# Shaping a minibinder against pyruvate ferredoxin oxidoreductase

A lone tyrosine is the only aromatic residue in this site on a gammaproteobacterial pyruvate ferredoxin oxidoreductase. It ends an exposed strand that lies beside a helix. All structures and binding outcomes here are computed predictions, with no assay behind them.

Target sequence: MSQTQIEIRLSGSGGQGILLAGQILGDALTLERKRIAQSQSYEPTSRGGLSRCDLVAGTKATDYPLASALDYLVILDRIALHASDDILKTNTLVVIDMSAAEGKDAENGKTRALPLLDTARACNDIRSANIVALGALVELSGVCRADTLVAAICAGAPAKLVKSMLKAVEAGQNLVRA

Starting binder, 71 residues: MSPEEILRRIKEAKRAGRAMRLIQLMEWDEEEQQIVSDFIVEDADTGEVILSLEGQPDGAAAQRFLEDAMR

Co-folded model of the target and the binder:
């Protein structure tokens, strides 16, 4: 029997590339033969608003695409800090940017406050924090293989950004390796 | 559905102030050895379907087109 659904949310503010990161992760999971229902919301106003991308990995194309009980959660901005509270489980793995992580570090699960934005900045591309987060998430969770994530970047990301994104994946992995 | 009709429907939804949800259903096509995607754009508050695109072999291109229109 196949494993139950795996539910992932990527979240942050507009302009943090949440949707691109979601597509890359969805592609990686599909390259590993999972069926993905992915959803993203677009607000009428685009300035710094909440950005969310849900991925539900299951066995059927008819699976509902909105997360209802998260296995993994990424938070890149304070605007998203509490946006998913109602769907956290006690064992949800949370990867959150250190600057957003106030008052949340010790609650009901595994929370990893990491310098995602600072790490992207050190790679000379603050806009790659989304990919730093994916690298950390994959290393912590094994939700897909790291080389599959790399393959998804090479196939689907804008060609100009591929090299910086590959650096960002490695940087994210290094944040959580012993 | 034509690119022009897609743009028209999304523009109308934006002008009406509707929050929209883009849904992508992805699976591996063993015969074509590629990812195949269906896309659905719906009203995020009501679930009303605004448009759908089936069987897209270049999901990244379709997603970028829809994302640009929805932005």
């Amino acid at each position: 029997m196949s494993q139950t659904q795996i539910e992932i949310r990527l979240s942050g503010s507009g302009g943090q590339g949440i949707l691109l990161a979601g597509q890359i992760l969805g592609d990686a999971l599909t390259l590993e033969r999972k069926r993905i229902a992915q959803s993203q919301s677009y607000e009428p106003t685009s300035r710094g608003g909440l950005s969310r991308c849900d991925l539900v990995a299951g066995t059927k194309a008819t699976d509902y695409p909105l997360a209802s009980a998260l296995d993994y959660l990424v938070i890149l901005d304070r605007i998203a800090l509490h946006a998913s509270d109602d769907i956290l489980k006690t064992n949800t793995l949370v990867v959150i940017d250190m600057s957003a992580a106030e008052g949340k570090d010790a609650e009901n699960g595994k929370t990893r406050a990491l310098p995602l934005l600072d790490t992207a900045r050190a790679c000379n591309d603050i806009r790659s924090a989304n990919i730093v987060a994916l690298g950390a998430l994959v290393e912590l969770s094994g939700v897909c293989r790291a080389d599959t994530l790399v393959a998804a970047i090479c196939a689907g990301a804008p060609a100009k950004l591929v090299k910086s994104m590959l650096k960002a994946v490695e940087a994210g992995q290094n944040l959580v390796r012993a | 559905m034509s690119p022009e009709e897609i743009l028209r429907r999304i523009k109308e939804a934006k002008r009406a102030g509707r929050a929209m949800r883009l849904i992508q259903l992805m699976e591996w096509d063993e015969e074509e050895q590629q990812i195949v995607s269906d896309f659905i754009v719906e009203d995020a508050d009501t679930g009303e379907v605004i448009l759908s695109l089936e069987g897209q072999p270049d999901g990244a291109a379709a997603q970028r087109f829809l994302e640009d229109a929805m932005r």

The binder's first strand pairs with the target's strand through backbone hydrogen bonds, while its second strand and second helix add side-chain contacts. Each step alters the parent, the best binder so far, and substitutions carry forward only if they improve on it.

## Step 1: Glu27Asp

Is the Glu27Asp variant predicted to bind less or more avidly than the parent?

About equally. The shorter acid on the binder's first strand keeps the salt bridge to target Arg35, so either length seems adequate, although binder Trp28 loses touch with target Leu31.

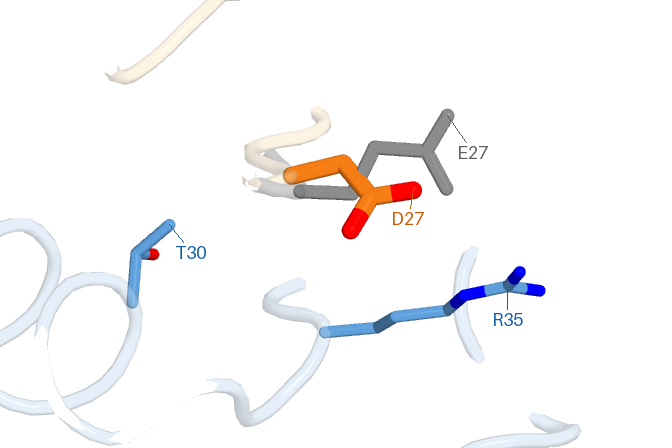
Glu27Asp near target Thr30 and Arg35, with the old side chain gray, the new one orange and target residues blue. Only one of the repeated predictions is pictured each time, with dashes for its possible hydrogen bonds; the text counts only contacts that most of the models share.

## Step 2: Arg21Gln and Ile35Met

Do Arg21Gln and Ile35Met give a stronger predicted binder, a weaker one, or no change?

A weaker one. On the first strand, arginine rests against target Ser39 and Leu66, whereas the shorter glutamine only grazes the target. On the second strand, methionine keeps target Asp27 and Thr30 but misses Leu31. Either loss could be responsible.

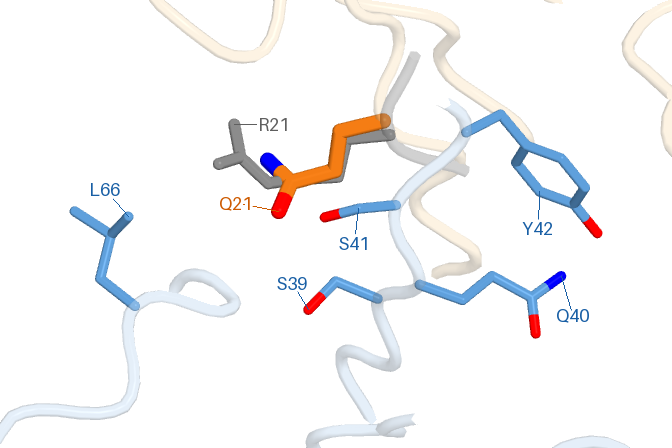
Arg21Gln beside target Ser39, Gln40, Ser41, Tyr42 and Leu66.

## Step 3: Gln24Arg and Trp28Tyr

Would Gln24Arg with Trp28Tyr strengthen the modelled grip?

Yes, and this variant becomes the parent. Arginine keeps the backbone bond to target Gln38 and adds a salt bridge to Asp27 on the target helix. Tyrosine meets target Leu31 and Arg33, as tryptophan did. The new charge pairing is a plausible cause, but the substitutions arrive together, and binder Glu67 also gains a hydrogen bond to target Gln40.

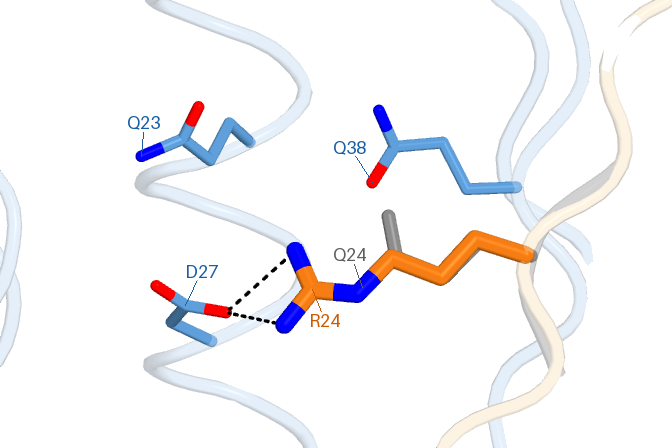
Gln24Arg with target Gln23, Asp27 and Gln38.

## Step 4: Glu67Tyr

Should Glu67Tyr make predicted binding less or more avid?

Neither. On the binder's second helix, the hydrogen bond to target Gln40 gives way to a ring lying against Leu19 and Gln40. Added packing may offset the lost bond.

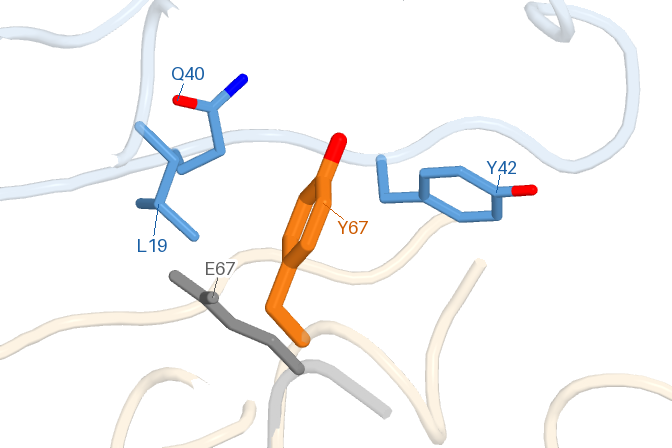
Glu67Tyr among target Leu19, Gln40 and Tyr42.

## Step 5: Ile23Val and Arg24Ser

Where do Ile23Val and Arg24Ser fall in the prediction: stronger, weaker or unchanged?

Weaker. Valine still meets target Pro65, and serine retains the backbone bond to target Gln38, but the salt bridge to Asp27 disappears. That loss is the likelier cause, though the smaller valine may contribute.

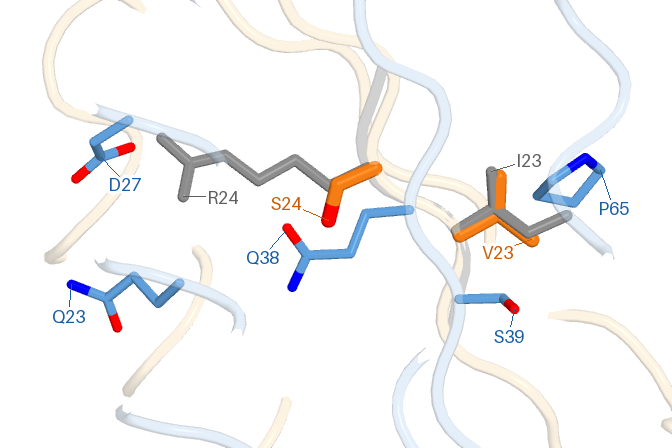
Arg24Ser and Ile23Val with target Gln23, Asp27, Gln38, Ser39 and Pro65.

## Step 6: Met26Phe

Is Met26Phe expected to tighten the binder's hold?

Yes, making this the new parent. Methionine lies between the target's helix and strand, against Gly26, Thr30 and Ile36. Phenylalanine keeps these and also reaches Asp27 and Gln38. Glycine has no side chain, so it probably leaves room that a flat ring fills well. Binder Arg24 gains a hydrogen bond to target Gln23, while binder Glu27 loses its salt bridge.

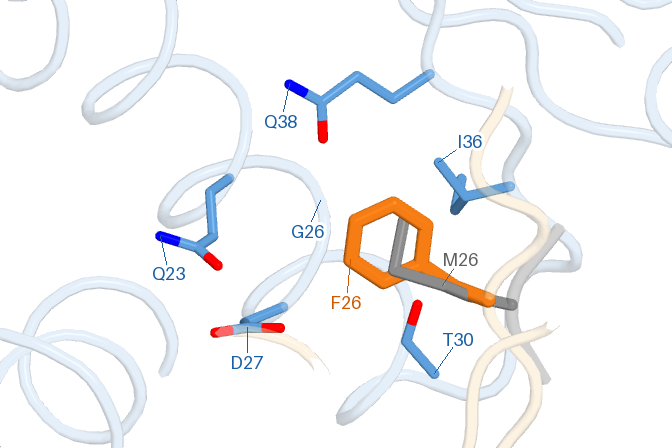
Met26Phe amid target Gln23, Gly26, Asp27, Thr30, Ile36 and Gln38.

## Step 7: Ala19Leu and Ile35Leu

With Ala19Leu and Ile35Leu, is computed binding less or more avid?

Far less avid. Binder loop position 19 only skims the target before and after, and Leu35 meets target Asp27, Thr30 and Leu31 just as isoleucine does. The contacts leave this large drop unexplained.

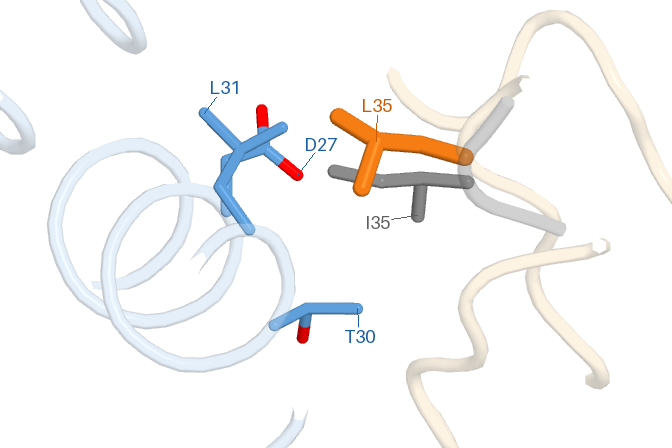
Ile35Leu facing target Asp27, Thr30 and Leu31.

## Step 8: Phe26Ile and Tyr28Trp

Would the model class Phe26Ile with Tyr28Trp as stronger, weaker or unchanged?

Weaker. Isoleucine falls short of target Asp27 and Gln38, and binder Arg24 loses its bond to target Gln23. Tryptophan keeps tyrosine's partners. Poorer filling at position 26 is a reasonable inference, although the pair is not separated.

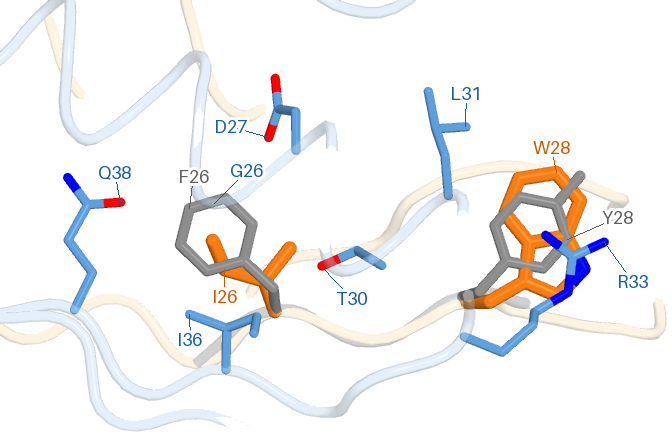
Phe26Ile and Tyr28Trp with target Gly26, Asp27, Thr30, Leu31, Arg33, Ile36 and Gln38.

## Step 9: Ile35Pro

Does Ile35Pro strengthen the predicted grip?

No, it weakens it. Isoleucine covers target Asp27, Thr30 and Leu31, but proline merely brushes Thr30. Binder Phe26 and Tyr28 also lose contacts with that helix, suggesting that proline, which lacks a backbone NH, distorts the binder's sheet.

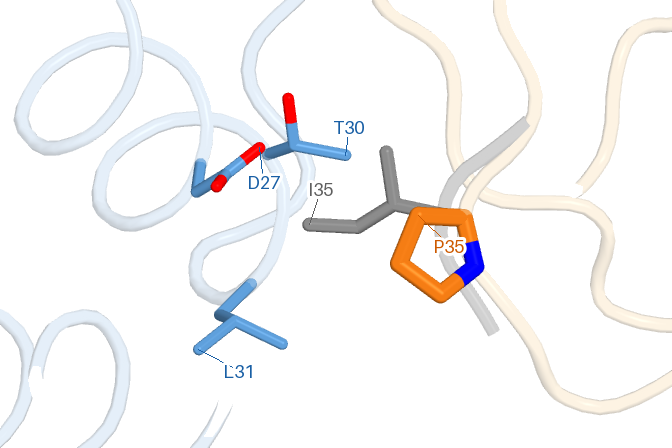
Ile35Pro opposite target Asp27, Thr30 and Leu31.

## Step 10: Arg18Trp and Arg24His

Is a binder carrying Arg18Trp and Arg24His predicted to be less or more avid?

Less avid. Loop position 18 stays at the fringe, near target Tyr42 and Pro44. Histidine, shorter than arginine and mostly uncharged, loses the links to target Asp27 and Gln23. New hydrogen bonds from binder Gln63 apparently cannot compensate. This echoes Arg24Ser, again alongside another substitution.

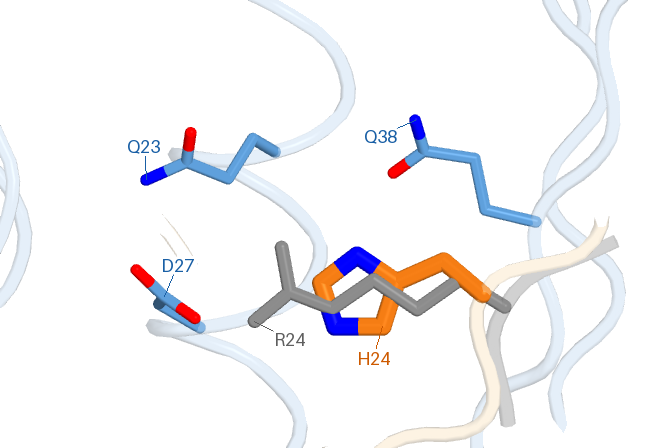
Arg24His near target Gln23, Asp27 and Gln38.

## Step 11: Glu27Gln

Is the forecast for Glu27Gln stronger binding, weaker binding or no change?

No real change. In this parent, the glutamate has no salt bridge and only grazes target Thr30, as does glutamine. Its charge seems dispensable.

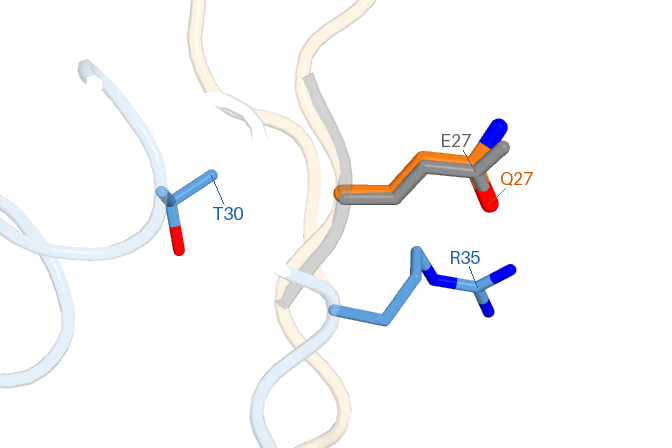
Glu27Gln near target Thr30 and Arg35.

## Step 12: Phe26Glu

Would Phe26Glu firm up the modelled hold?

No, it loosens it. Glutamate forms a hydrogen bond to target Thr30 but gives up the ring's contacts with Gly26 and Gln38, and brings a negative charge close to Asp27. Repulsion and lost packing probably outweigh the new bond.

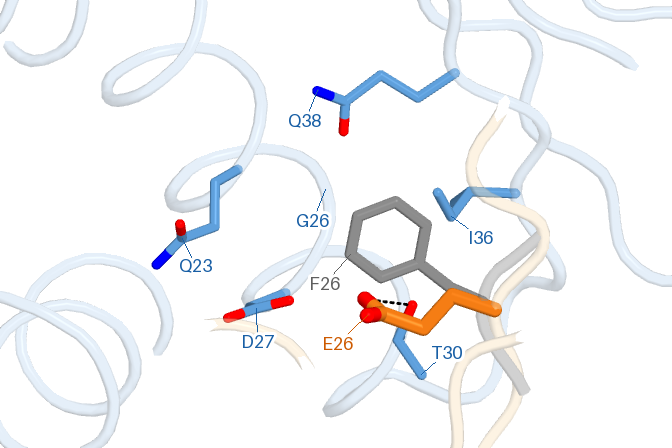
Phe26Glu among target Gln23, Gly26, Asp27, Thr30, Ile36 and Gln38.

## Step 13: Glu67Asp and Met70Glu

Do Glu67Asp and Met70Glu make expected binding less or more avid?

Much less avid. The shorter aspartate loses target Leu19 and Gln40 and finds no lasting partner. Glu70 still lies against target Tyr42, but puts a charge where a nonpolar chain was. Either change to the binder's second helix could account for the drop.

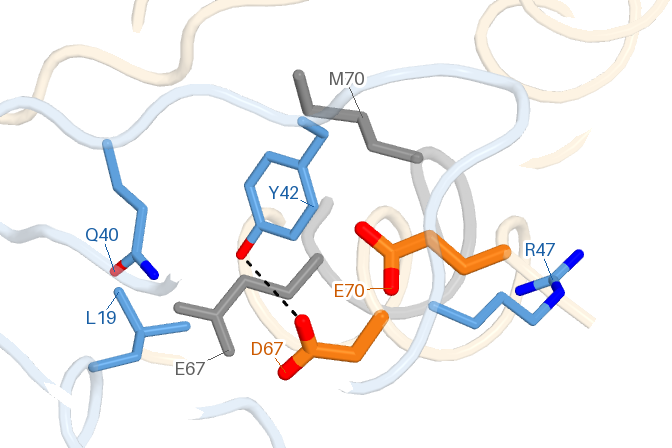
Glu67Asp and Met70Glu with target Leu19, Gln40, Tyr42 and Arg47.

## Step 14: Phe26Tyr and Glu30Leu

Are Phe26Tyr and Glu30Leu together computed to be stronger, weaker or unchanged?

Essentially unchanged. Tyrosine preserves the ring's contacts and adds a hydrogen bond to target Gln38, while leucine removes the binder loop's salt bridge to target Arg33. The effects may cancel, or both may be small.

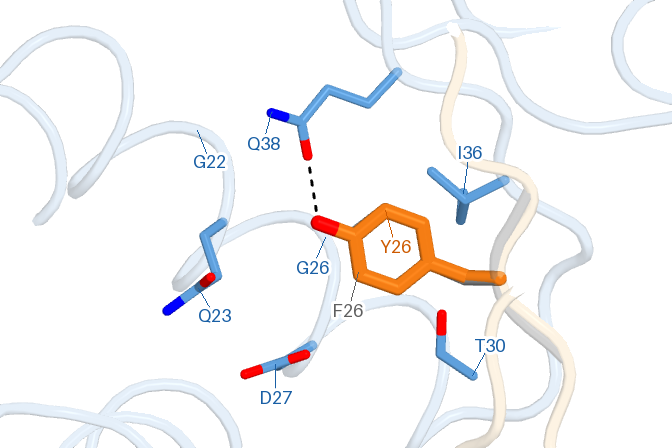
Phe26Tyr with target Gln23, Gly26, Asp27, Thr30, Ile36 and Gln38.

## Step 15: Leu22Val and Ala60Gly

Would Leu22Val with Ala60Gly improve the predicted grip?

No, it stays roughly level. Valine keeps the backbone bond to target Gln40 and adds contact with Tyr42. Position 60, in the binder's second helix, remains barely within reach of target Gln23.

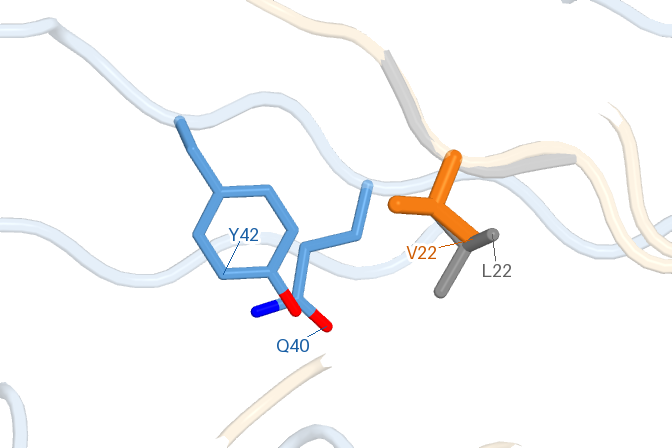
Leu22Val beside target Gln40 and Tyr42.

## Step 16: Tyr28Phe

Does the Tyr28Phe variant bind less or more avidly in the model?

About equally. Both rings lie against target Leu31 and Arg33, so the hydroxyl appears unnecessary.

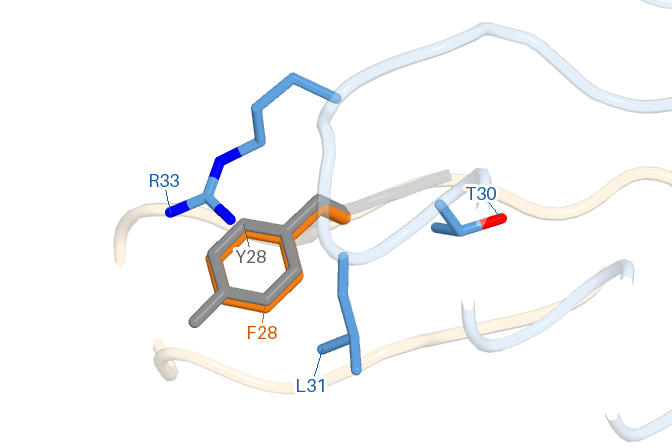
Tyr28Phe by target Thr30, Leu31 and Arg33.

## Step 17: Leu25Met

Does Leu25Met count as stronger, weaker or unchanged in predicted binding?

Unchanged. Both nonpolar chains reach from the first strand to target Ala37, and methionine finds no additional partner.

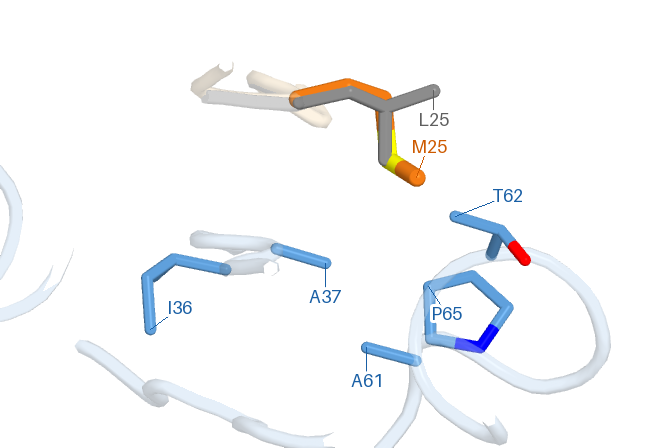
Leu25Met near target Ile36, Ala37, Ala61, Thr62 and Pro65.

## Step 18: Met70Leu

Is Met70Leu expected to strengthen the grip?

No, it stays about where it was. Leucine rests on target Tyr42 as methionine does, suggesting that either nonpolar chain suits this ring.

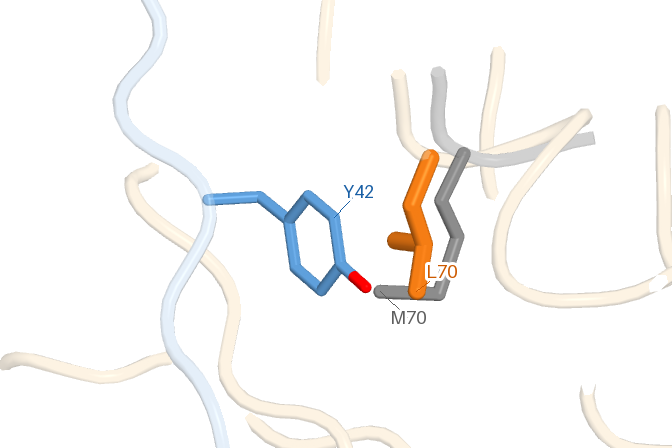
Met70Leu against target Tyr42.

## What this target wants

The best design comes from step 6 and carries Gln24Arg, Met26Phe and Trp28Tyr. It is predicted to bind far better than the starting binder, through a confidently modelled interface.

Final binder: MSPEEILRRIKEAKRAGRAMRLIRLFEYDEEEQQIVSDFIVEDADTGEVILSLEGQPDGAAAQRFLEDAMR

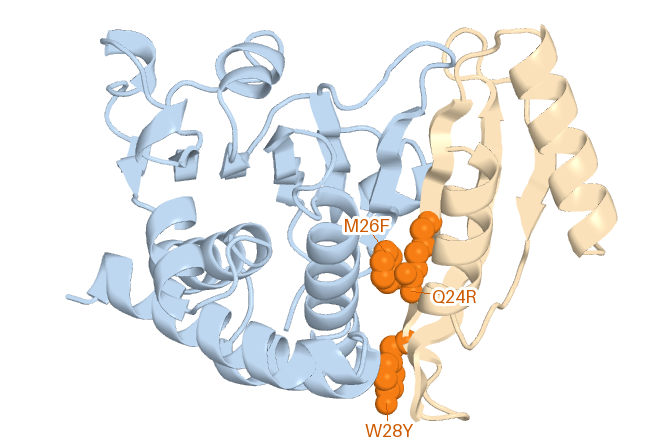
The final complex, with the target pale blue, the binder pale orange and side chains that differ from the start as orange spheres.

The predictions favor a binder strand whose positions 20, 22, 24 and 26 form backbone bonds with target Tyr42, Gln40, Gln38 and Ile36. The clearest side-chain preference is an aromatic ring at 26, over target Gly26. Arginine at 24 also appears favored, reaching target Asp27 and Gln23.

Around that core, the models support keeping arginine at 21, isoleucine at 35, an aromatic at 28, a side chain at 67 long enough to reach target Gln40, and a nonpolar one at 70. Conservative changes at binder positions 25 and 27 matter little.

The predictions disfavor an acid at 26 and proline at 35. On evidence from paired substitutions only, they also discourage shorter side chains at 21, 24 and 26, and especially Ala19Leu with Ile35Leu or Glu67Asp with Met70Glu.